The starting design is a 122-residue nanobody set against a DUF2922 domain-containing protein from Carnobacteriaceae, with its CDRs and part of its framework gathered around a target helix and the loop that follows it.

Target sequence: MAKSLELRFGTSLGKTKAMSVKDPILNLTTEKAQQAMNSIISLNMFQLEGANPYATVVGARYVERVVEDIFEVE

Starting nanobody: QVQLVESGGGSVQPGGSLRLSCVVSGYSISDLAKGWFRQVPGKGLEWVSGIDPEAIVSYYADSVKGRFTISQDNAKNTVYLQMNSLKPEDTAMYYCAAREIGKYYYSGEYYWGKGTQVTVSS

Here is the predicted structure of the unmutated complex.
């Protein structure tokens, strides 16, 4: 099953924005995930003073899609 | 005396590829947030791609996702941007940027290269 890594950020306007990473490194520690997210915030803080889409860390999680077919037409 | 020197820009036809390099001196890239920005004439600076210090996450603007790949080589202290399937809209001055990461607080100097021109036209 393919997993993705979802990084969840708070925006400067108080909303939540998610970034999806395909084929991620698995079993990331909290420290390494936070470091990566902090670097994204830090690099992009320059870009948009009024509407920063990556302002705070909310969380990180692995996401796995499971499909169970009921039927399939040949 | 941290310096970022871009190279690899040039002129290509639509659909072509270029690989940009950013050689960093005076600081280890494994301790920096890094990325690429571009400036299209008549528009402001646009973020293109970023990579965290340990290269755990590579991330991209929607306009380049699937076509561009950021990477780094710690032994050469160099950051790369592989640009495939180039479009005329990708024409811009491309800048390498890096930033120190504070432990608990946002703080740290931005470092910028001088830029390398990418032109995509017939």
């Amino acid at each position: 099953m393919a997993k993705s890594l979802e990084l969840r950020f708070g925006t400067s306007l108080g909303k939540t924005k998610a970034m999806s990473v395909k084929d991620p490194i698995l079993n990331l520690t909290t420290e390494k995930a936070q470091q990566a997210m902090n670097s994204i915030i830090s690099l992009n803080m320059f870009q948009l003073e009024g509407a920063n889409p990556y302002a705070t860390v909310v969380g990180a999680r692995y996401v796995e899609r499971v499909v169970e077919d009921i039927f399939e037409v040949e | 005396q941290v310096q970022l020197v871009e190279s690899g820009g040039g002129s290509v036809q639509p659909g072509g590829s270029l690989r940009l390099s950013c050689v960093v001196s005076g600081y280890s890239i494994s301790d920096l947030a890094k990325g690429w920005f571009r400036q299209v004439p008549g528009k402001g600076l646009e973020w293109v791609s970023g990579i965290d210090p340990e290269a755990i996450v590579s991330y991209y603007a929607d306009s380049v996702k699937g076509r561009f790949t950021i990477s780094q080589d710690n032994a050469k202290n160099t950051v790369y941007l592989q640009m495939n399937s180039l479009k005329p809209e990708d024409t811009a001055m491309y800048y390498c940027a890096a930033r120190e990461i504070g432990k608990y607080y946002y703080s740290g100097e931005y470092y910028w290269g001088k830029g390398t021109q990418v032109t995509v036209s017939s």

All structures and outcomes here are computed rather than measured, so every statement about binding is a prediction. Numbering runs sequentially along each chain and follows no antibody scheme.

In CDR2, Ile56, Val57 and Tyr59 cover a hydrophobic patch that includes the target's Leu7, Met19, Val21, Leu28 and Ile40, while Glu54 forms a salt bridge with target Lys32. From CDR3, Arg99 and Tyr110 hydrogen-bond to the backbone of target Ser42. The framework aromatics Phe37, Trp47 and Trp112 meet the end of the helix and the loop, around target Leu43, Phe46 and Gln47. This design is the first parent, and a variant takes over that role only by improving on it.

The first variant combines Ala33Leu, Tyr59Arg and Arg99Lys, and the modelled interaction gets weaker. In the parent, Ala33 sits against target Ser39, Tyr59 covers target Met19 and Ile40, and Arg99 bonds to target Ser42. The variant cannot be placed reliably, so its contacts are unknown. A charge on the hydrophobic patch is a plausible cost, but any of the swaps could be responsible.

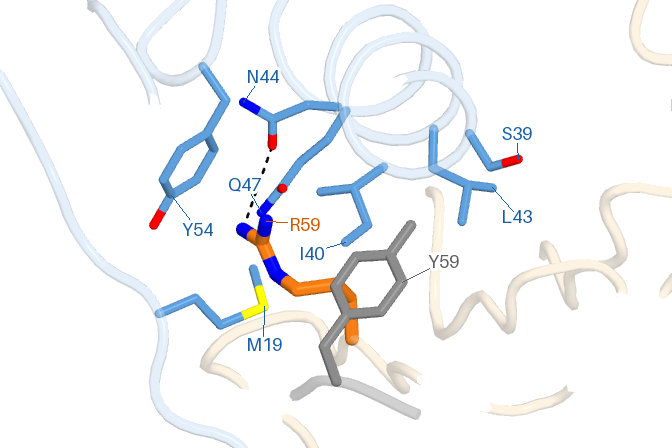
Tyr59Arg is shown near target Met19, Ile40 and Leu43, with the old side chain in gray, the new one in orange and target residues in blue. Each close-up shows one of several predicted models, with close polar atoms joined by dashes; a bond that most other predictions lack is treated as absent in the text.

Pairing Arg99Leu with Tyr110Asp also weakens the modelled interaction. Both original side chains hydrogen-bond to the backbone of target Ser42, and the tyrosine also bonds to and lies against target Phe46. No dependable pose emerges, though leucine has no side-chain donor and aspartate has no ring with which to reproduce those contacts.

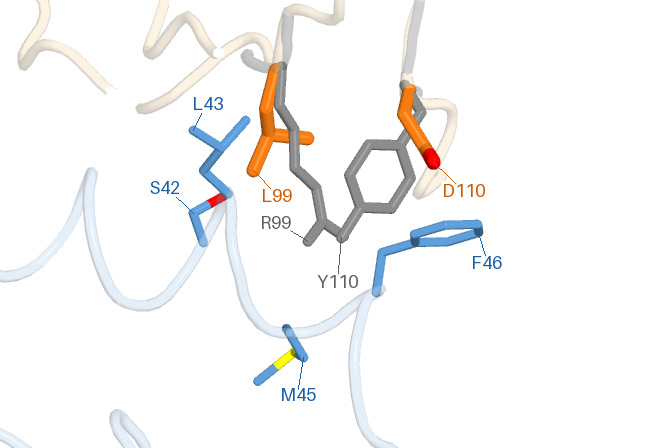
Tyr110Asp and Arg99Leu are laid onto the parent's pose beside target Ser42, Met45 and Phe46.

With Arg99Leu alone, the modelled interaction is again weaker. The leucine's placement is uncertain, but losing arginine's bond to the target Ser42 backbone is a reasonable explanation. Since this swap does harm by itself, the preceding pair says little about Tyr110Asp.

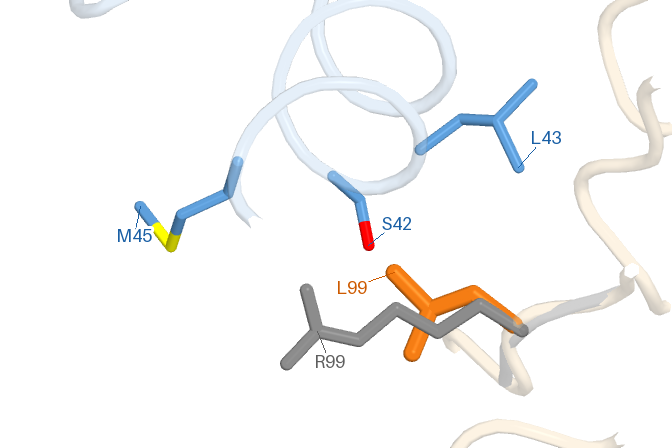
Arg99Leu is overlaid on the parent's pose near target Ser42, Leu43 and Met45.

Gly35Tyr together with Tyr110Asp makes the modelled interaction stronger. Gly35 in CDR1 only grazes target Leu43, whereas the new tyrosine lies against target Leu43 and Phe46 and hydrogen-bonds to the backbone of target Ser39. Asp110 gives up the old tyrosine's bonds and hardly reaches target Phe46. The nanobody shifts, bringing its Phe37 and Trp47 onto target Leu48. Filling the space above the glycine looks like the main benefit, although neither swap is isolated. Both carry forward into the new parent.

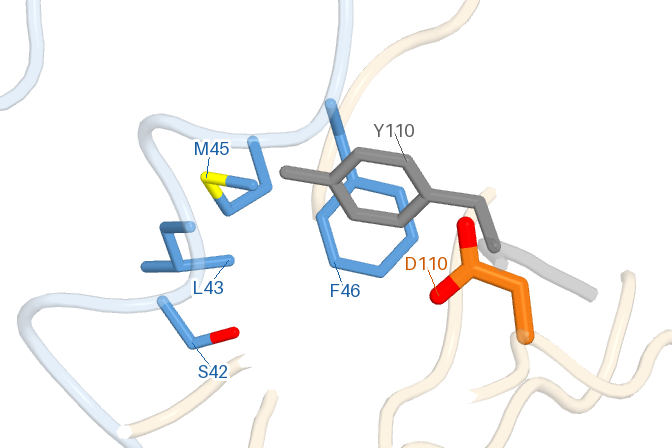
Tyr110Asp is shown with target Ser42, Leu43, Met45 and Phe46.

On this parent, Arg99Leu leaves the modelled interaction much weaker. In the shifted pose, Arg99 hydrogen-bonds to target Ser42 and rests against target Met45. The variant has no trustworthy pose, but the repeated result suggests that a short, branched hydrocarbon cannot replace arginine's reach and polar tip.

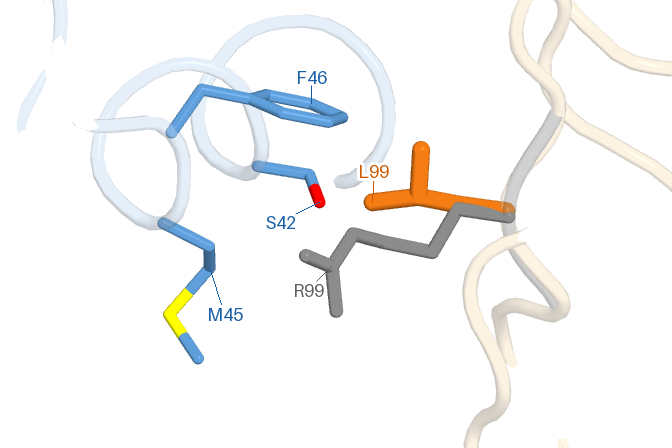
Arg99Leu is superimposed on the parent's pose beside target Ser42, Met45 and Phe46.

Three CDR2 swaps, Asp52Trp, Pro53Gln and Ile56Phe, weaken the modelled interaction sharply. The parent's Asp52 touches target Ala36, Pro53 touches target Gln35, and Ile56 fits among target Leu28, Lys32 and Ala36. The new arrangement is unresolved. Two large rings may crowd this close approach to the helix, and removing proline may loosen the loop.

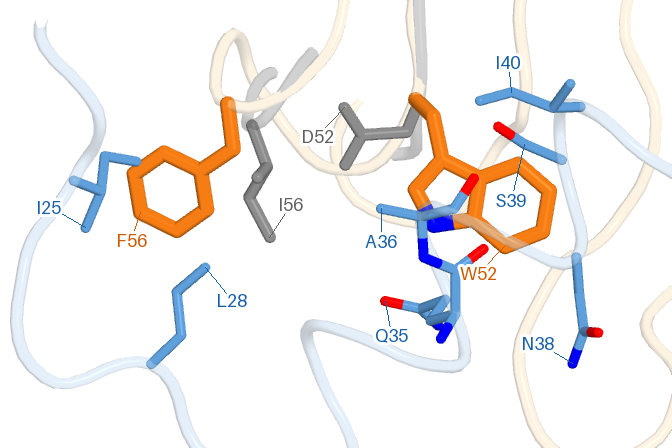
Ile56Phe and Asp52Trp are laid onto the parent's pose near target Leu28, Gln35 and Ala36.

When Arg99Leu is joined by Tyr106Arg, the modelled interaction gets far weaker. Besides the arginine's contacts, this puts at risk those of Tyr106, which spreads across target Asn38, Ile41, Ser42 and Met45. Neither new side chain can be located with confidence. Arg99Leu already causes a large loss on this parent, so the effect of Tyr106Arg cannot be read separately.

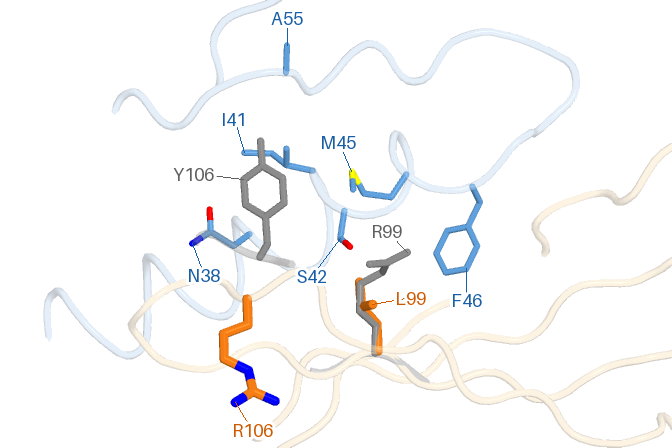
Tyr106Arg and Arg99Leu are overlaid on the parent's pose with target Asn38, Ile41, Ser42 and Met45.

A variant carrying Ile56Phe, Ile101Val and Gly102Ala gives a much weaker modelled interaction. In the parent, Ile101 lies against target Gln35, Asn38 and Ser39, and the backbones of Ile101 and Gly102 hydrogen-bond to target Gln35 and Asn38, respectively. Without a reliable pose, the cause stays open. Valine offers less surface, alanine may restrict the CDR3 backbone, and phenylalanine may be too bulky beside target Leu28 and Ala36.

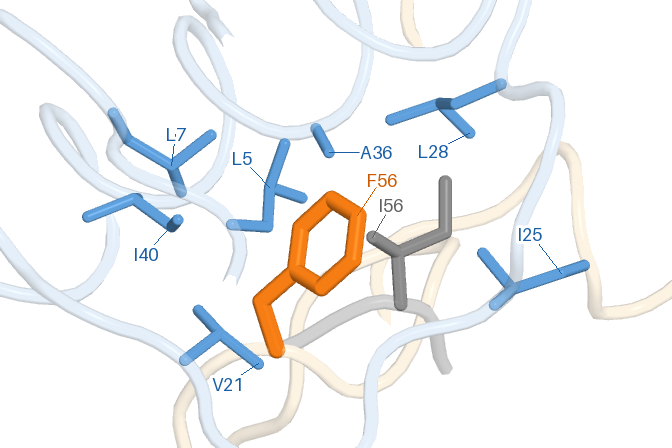
Ile56Phe is shown among target Ile25, Leu28, Ala36 and Ile40.

With Asp52Ser, Ile101Leu and Asp110Ser, the modelled interaction gets stronger. Ser52 keeps the contact with target Ala36, Leu101 keeps target Asn38 and Ser39 but loses Gln35, and Ser110 makes no lasting contact. Elsewhere, the binder's Phe37, Leu45 and Tyr105 gain target Leu43, Leu48 and Asn38, respectively, while Gly102 loses its backbone bond. Removing two carboxylates that form no salt bridge with the target may lower the cost of shedding water at the interface. All three swaps pass into the new parent.

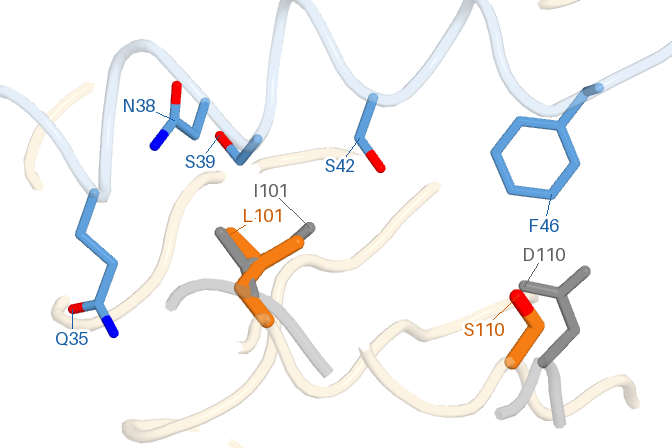
Ile101Leu and Asp110Ser are shown with target Gln35, Asn38, Ser39 and Phe46.

The reversal Leu101Ile strengthens the modelled interaction further. Isoleucine regains target Gln35 while holding Asn38 and Ser39, although the binder's Arg99 loses its hydrogen bond to target Ser42. The two side chains are the same size, so branching close to the backbone probably suits this stretch of helix better. It also suggests that the previous gain comes from one or both serines. This variant becomes the parent.

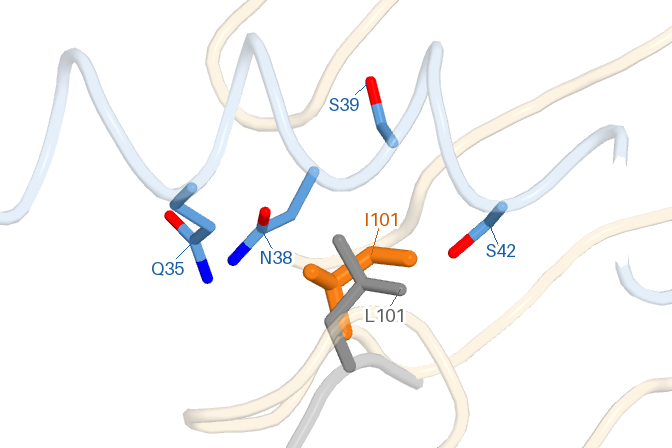
Leu101Ile is shown against target Gln35, Asn38, Ser39 and Ser42.

Tyr105Trp with Tyr106Asn leaves the modelled interaction about the same. Trp105 preserves the tyrosine's contacts with target Asn38, Ile41, Ser42 and Met45, including the backbone hydrogen bond to Ser42, and adds target Asn44. Asn106 retains only a glancing contact with target Met45. Either both swaps are tolerated or a gain offsets a loss, and the parent is kept.

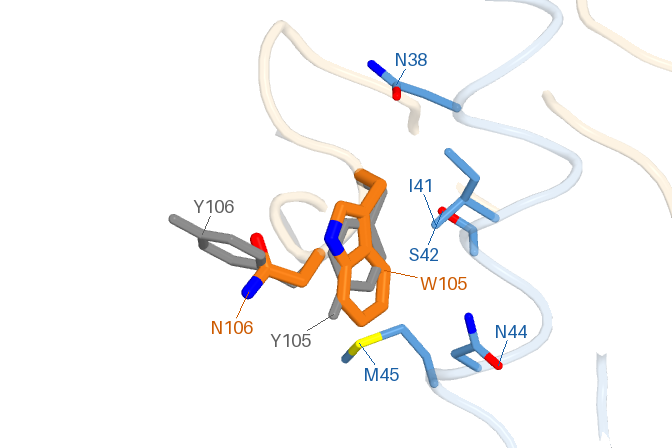
Tyr105Trp and Tyr106Asn are shown beside target Asn38, Ile41, Ser42, Asn44 and Met45.

The single swap Ile56Gly makes the modelled interaction much weaker. It deletes the side chain that fits among target Leu28, Lys32 and Ala36, and the variant finds no convincing pose. Glycine probably leaves a hydrophobic gap and makes CDR2 more flexible as well.

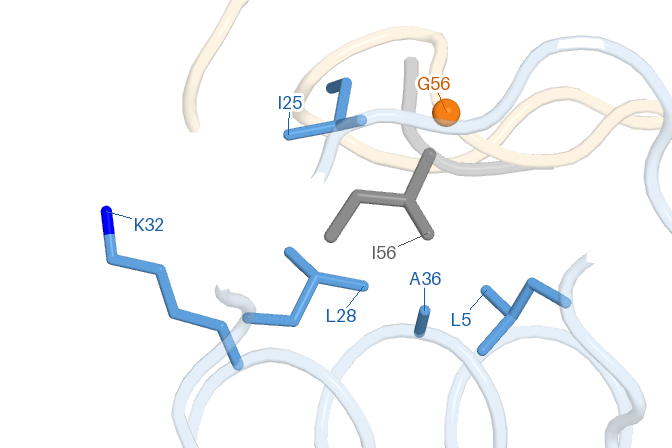
Ile56Gly is laid onto the parent's pose near target Ile25, Leu28, Lys32 and Ala36.

Ser52Glu and Tyr105Val together weaken the modelled interaction greatly. Glu52 still touches target Ala36 but returns a negative charge to that spot. Val105 keeps target Asn38, Ile41 and Ser42 while losing Met45 and the backbone bond to Ser42. The binder's Ile101 also loses target Gln35 and Asn38, and a new bond from Tyr35 to target Ser42 evidently does not compensate. CDR3 seems less well seated, though either swap may contribute.

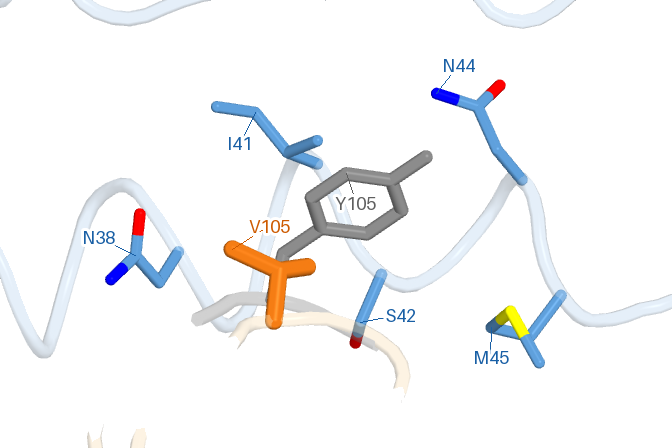
Tyr105Val is shown with target Asn38, Ile41, Ser42 and Met45.

After Glu109Pro, the modelled interaction is far weaker. Glu109 has no persistent contact with the target, and proline actually gains one with target Phe46. However, the binder's Arg99 loses that same ring, and Tyr105 loses its backbone bond to target Ser42. Proline's constrained backbone likely reshapes CDR3, which would explain how a residue outside the contact surface can matter so much.

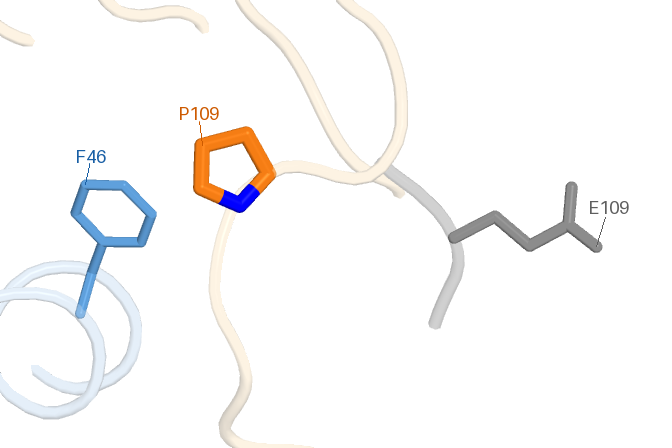
Glu109Pro is shown near target Phe46, with the parent laid onto the variant's pose.

Combining Tyr59Asp with Tyr105Lys produces a weaker modelled interaction. Asp59 still reaches target Met19 but gives up target Ile40 and the hydrogen bond that Tyr59 now makes to the target Ser39 backbone. Lys105 merely brushes target Asn38, where the tyrosine spans the helix as far as Met45. Both swaps replace a broad ring with a charged group, and the lost coverage probably accounts for the result.

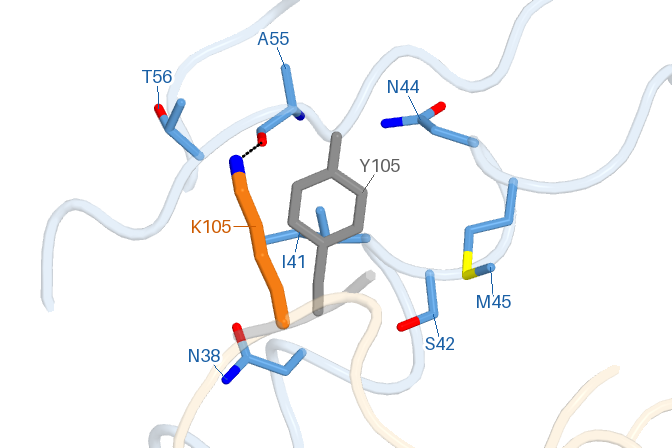
Tyr105Lys is shown beside target Asn38, Ile41, Ser42 and Met45.

Tyr35Leu, Arg99Val and Ile101His in one variant make the modelled interaction much weaker. The parent's Tyr35 bonds to target Ser39 and shares target Phe46 with Arg99, while Ile101 fits against target Gln35, Asn38 and Ser39. The variant's pose is too uncertain to interpret. Leucine cannot supply the hydroxyl, valine lacks arginine's reach and histidine is flatter and more polar than isoleucine, so each could play a part.

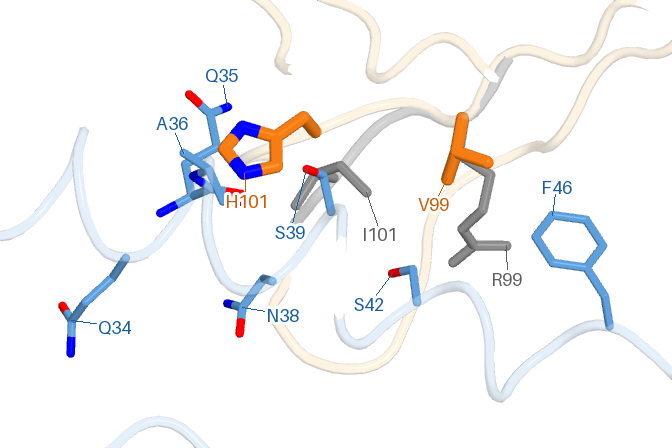
Ile101His and Arg99Val are superimposed on the parent's pose with target Gln35, Asn38, Ser39, Ser42 and Phe46.

With Tyr35Arg and Ser110Arg, the modelled interaction weakens sharply. Arg35 keeps the bond to the target Ser39 backbone and the contact with target Leu43, and even adds a bond to target Ser42, but it loses target Phe46. The binder's Phe37 also parts from target Phe46 and Leu48. Ser110 only skims target Phe46 in this parent, and Arg110 finds no stable partner. An extra hydrogen bond apparently cannot make up for disturbing this hydrophobic cluster.

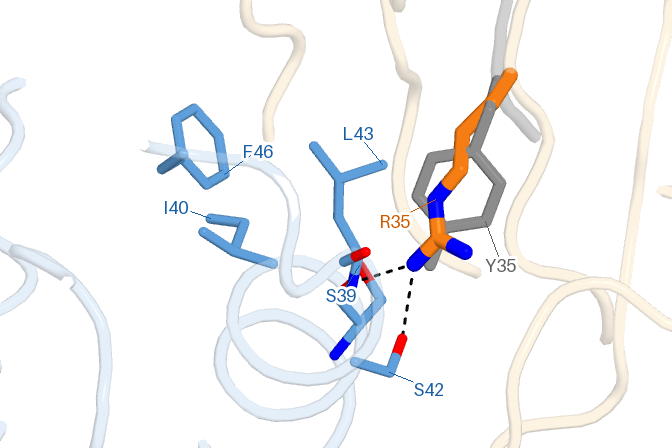
Tyr35Arg is shown among target Ser39, Ser42, Leu43 and Phe46.

Pro53Asp plus Tyr105Gln gives a far weaker modelled interaction. Pro53 rests against target Gln35, whereas aspartate only grazes target Gln35 and Ala36. Gln105 retains target Ile41 and the backbone bond to target Ser42 but loses Asn38 and Met45. The ring's breadth therefore seems to matter beyond that bond, although losing the CDR2 proline could also be costly.

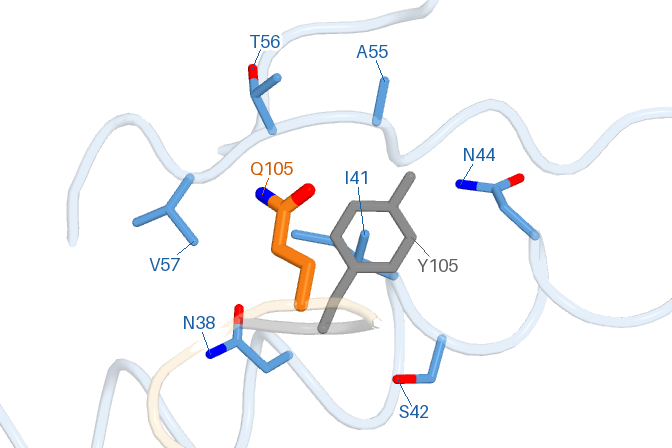
Tyr105Gln is shown with target Asn38, Ile41, Ser42 and Asn44.

The best design overall is the parent obtained by restoring Ile101. It differs from the start by Gly35Tyr, Asp52Ser and Tyr110Ser, its modelled interaction is much stronger, and its interface is predicted with confidence.

Final nanobody: QVQLVESGGGSVQPGGSLRLSCVVSGYSISDLAKYWFRQVPGKGLEWVSGISPEAIVSYYADSVKGRFTISQDNAKNTVYLQMNSLKPEDTAMYYCAAREIGKYYYSGESYWGKGTQVTVSS

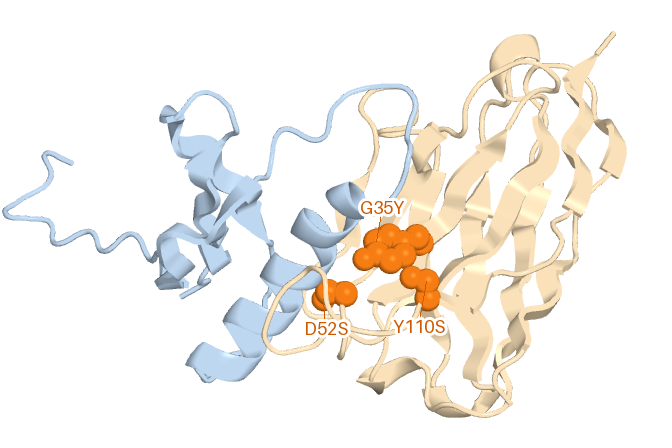
The whole final complex is shown with the target in pale blue, the binder in pale orange and the side chains that differ from the start as orange spheres.

The predictions favor a binder that covers the target helix from Lys32 to Met45 and brings hydrophobic side chains to the patches on either side. Toward target Leu43, Phe46 and Leu48, that means tyrosine at binder position 35, supplying both a ring and a hydrogen bond to the target Ser39 backbone, supported by framework Phe37, Leu45, Trp47 and Trp112. In CDR2, the favored arrangement has aliphatic Ile56 and Val57 and aromatic Tyr59 on the other patch, a small neutral residue at 52, and Glu54 paired with target Lys32. Along the helix, CDR3 does best with the long arginine at 99, isoleucine over leucine at 101, and a broad aromatic at 105, while position 110 needs no large side chain once Tyr35 is present.

The clearest things to avoid in the binder, each predicted to weaken binding as a single swap, are leucine at 99, glycine at 56 and proline at 109. Combined swaps argue more tentatively against bulky rings at 52 and 56, charges at 35, 52 and 59, and giving up the proline at 53 or the ring at 105.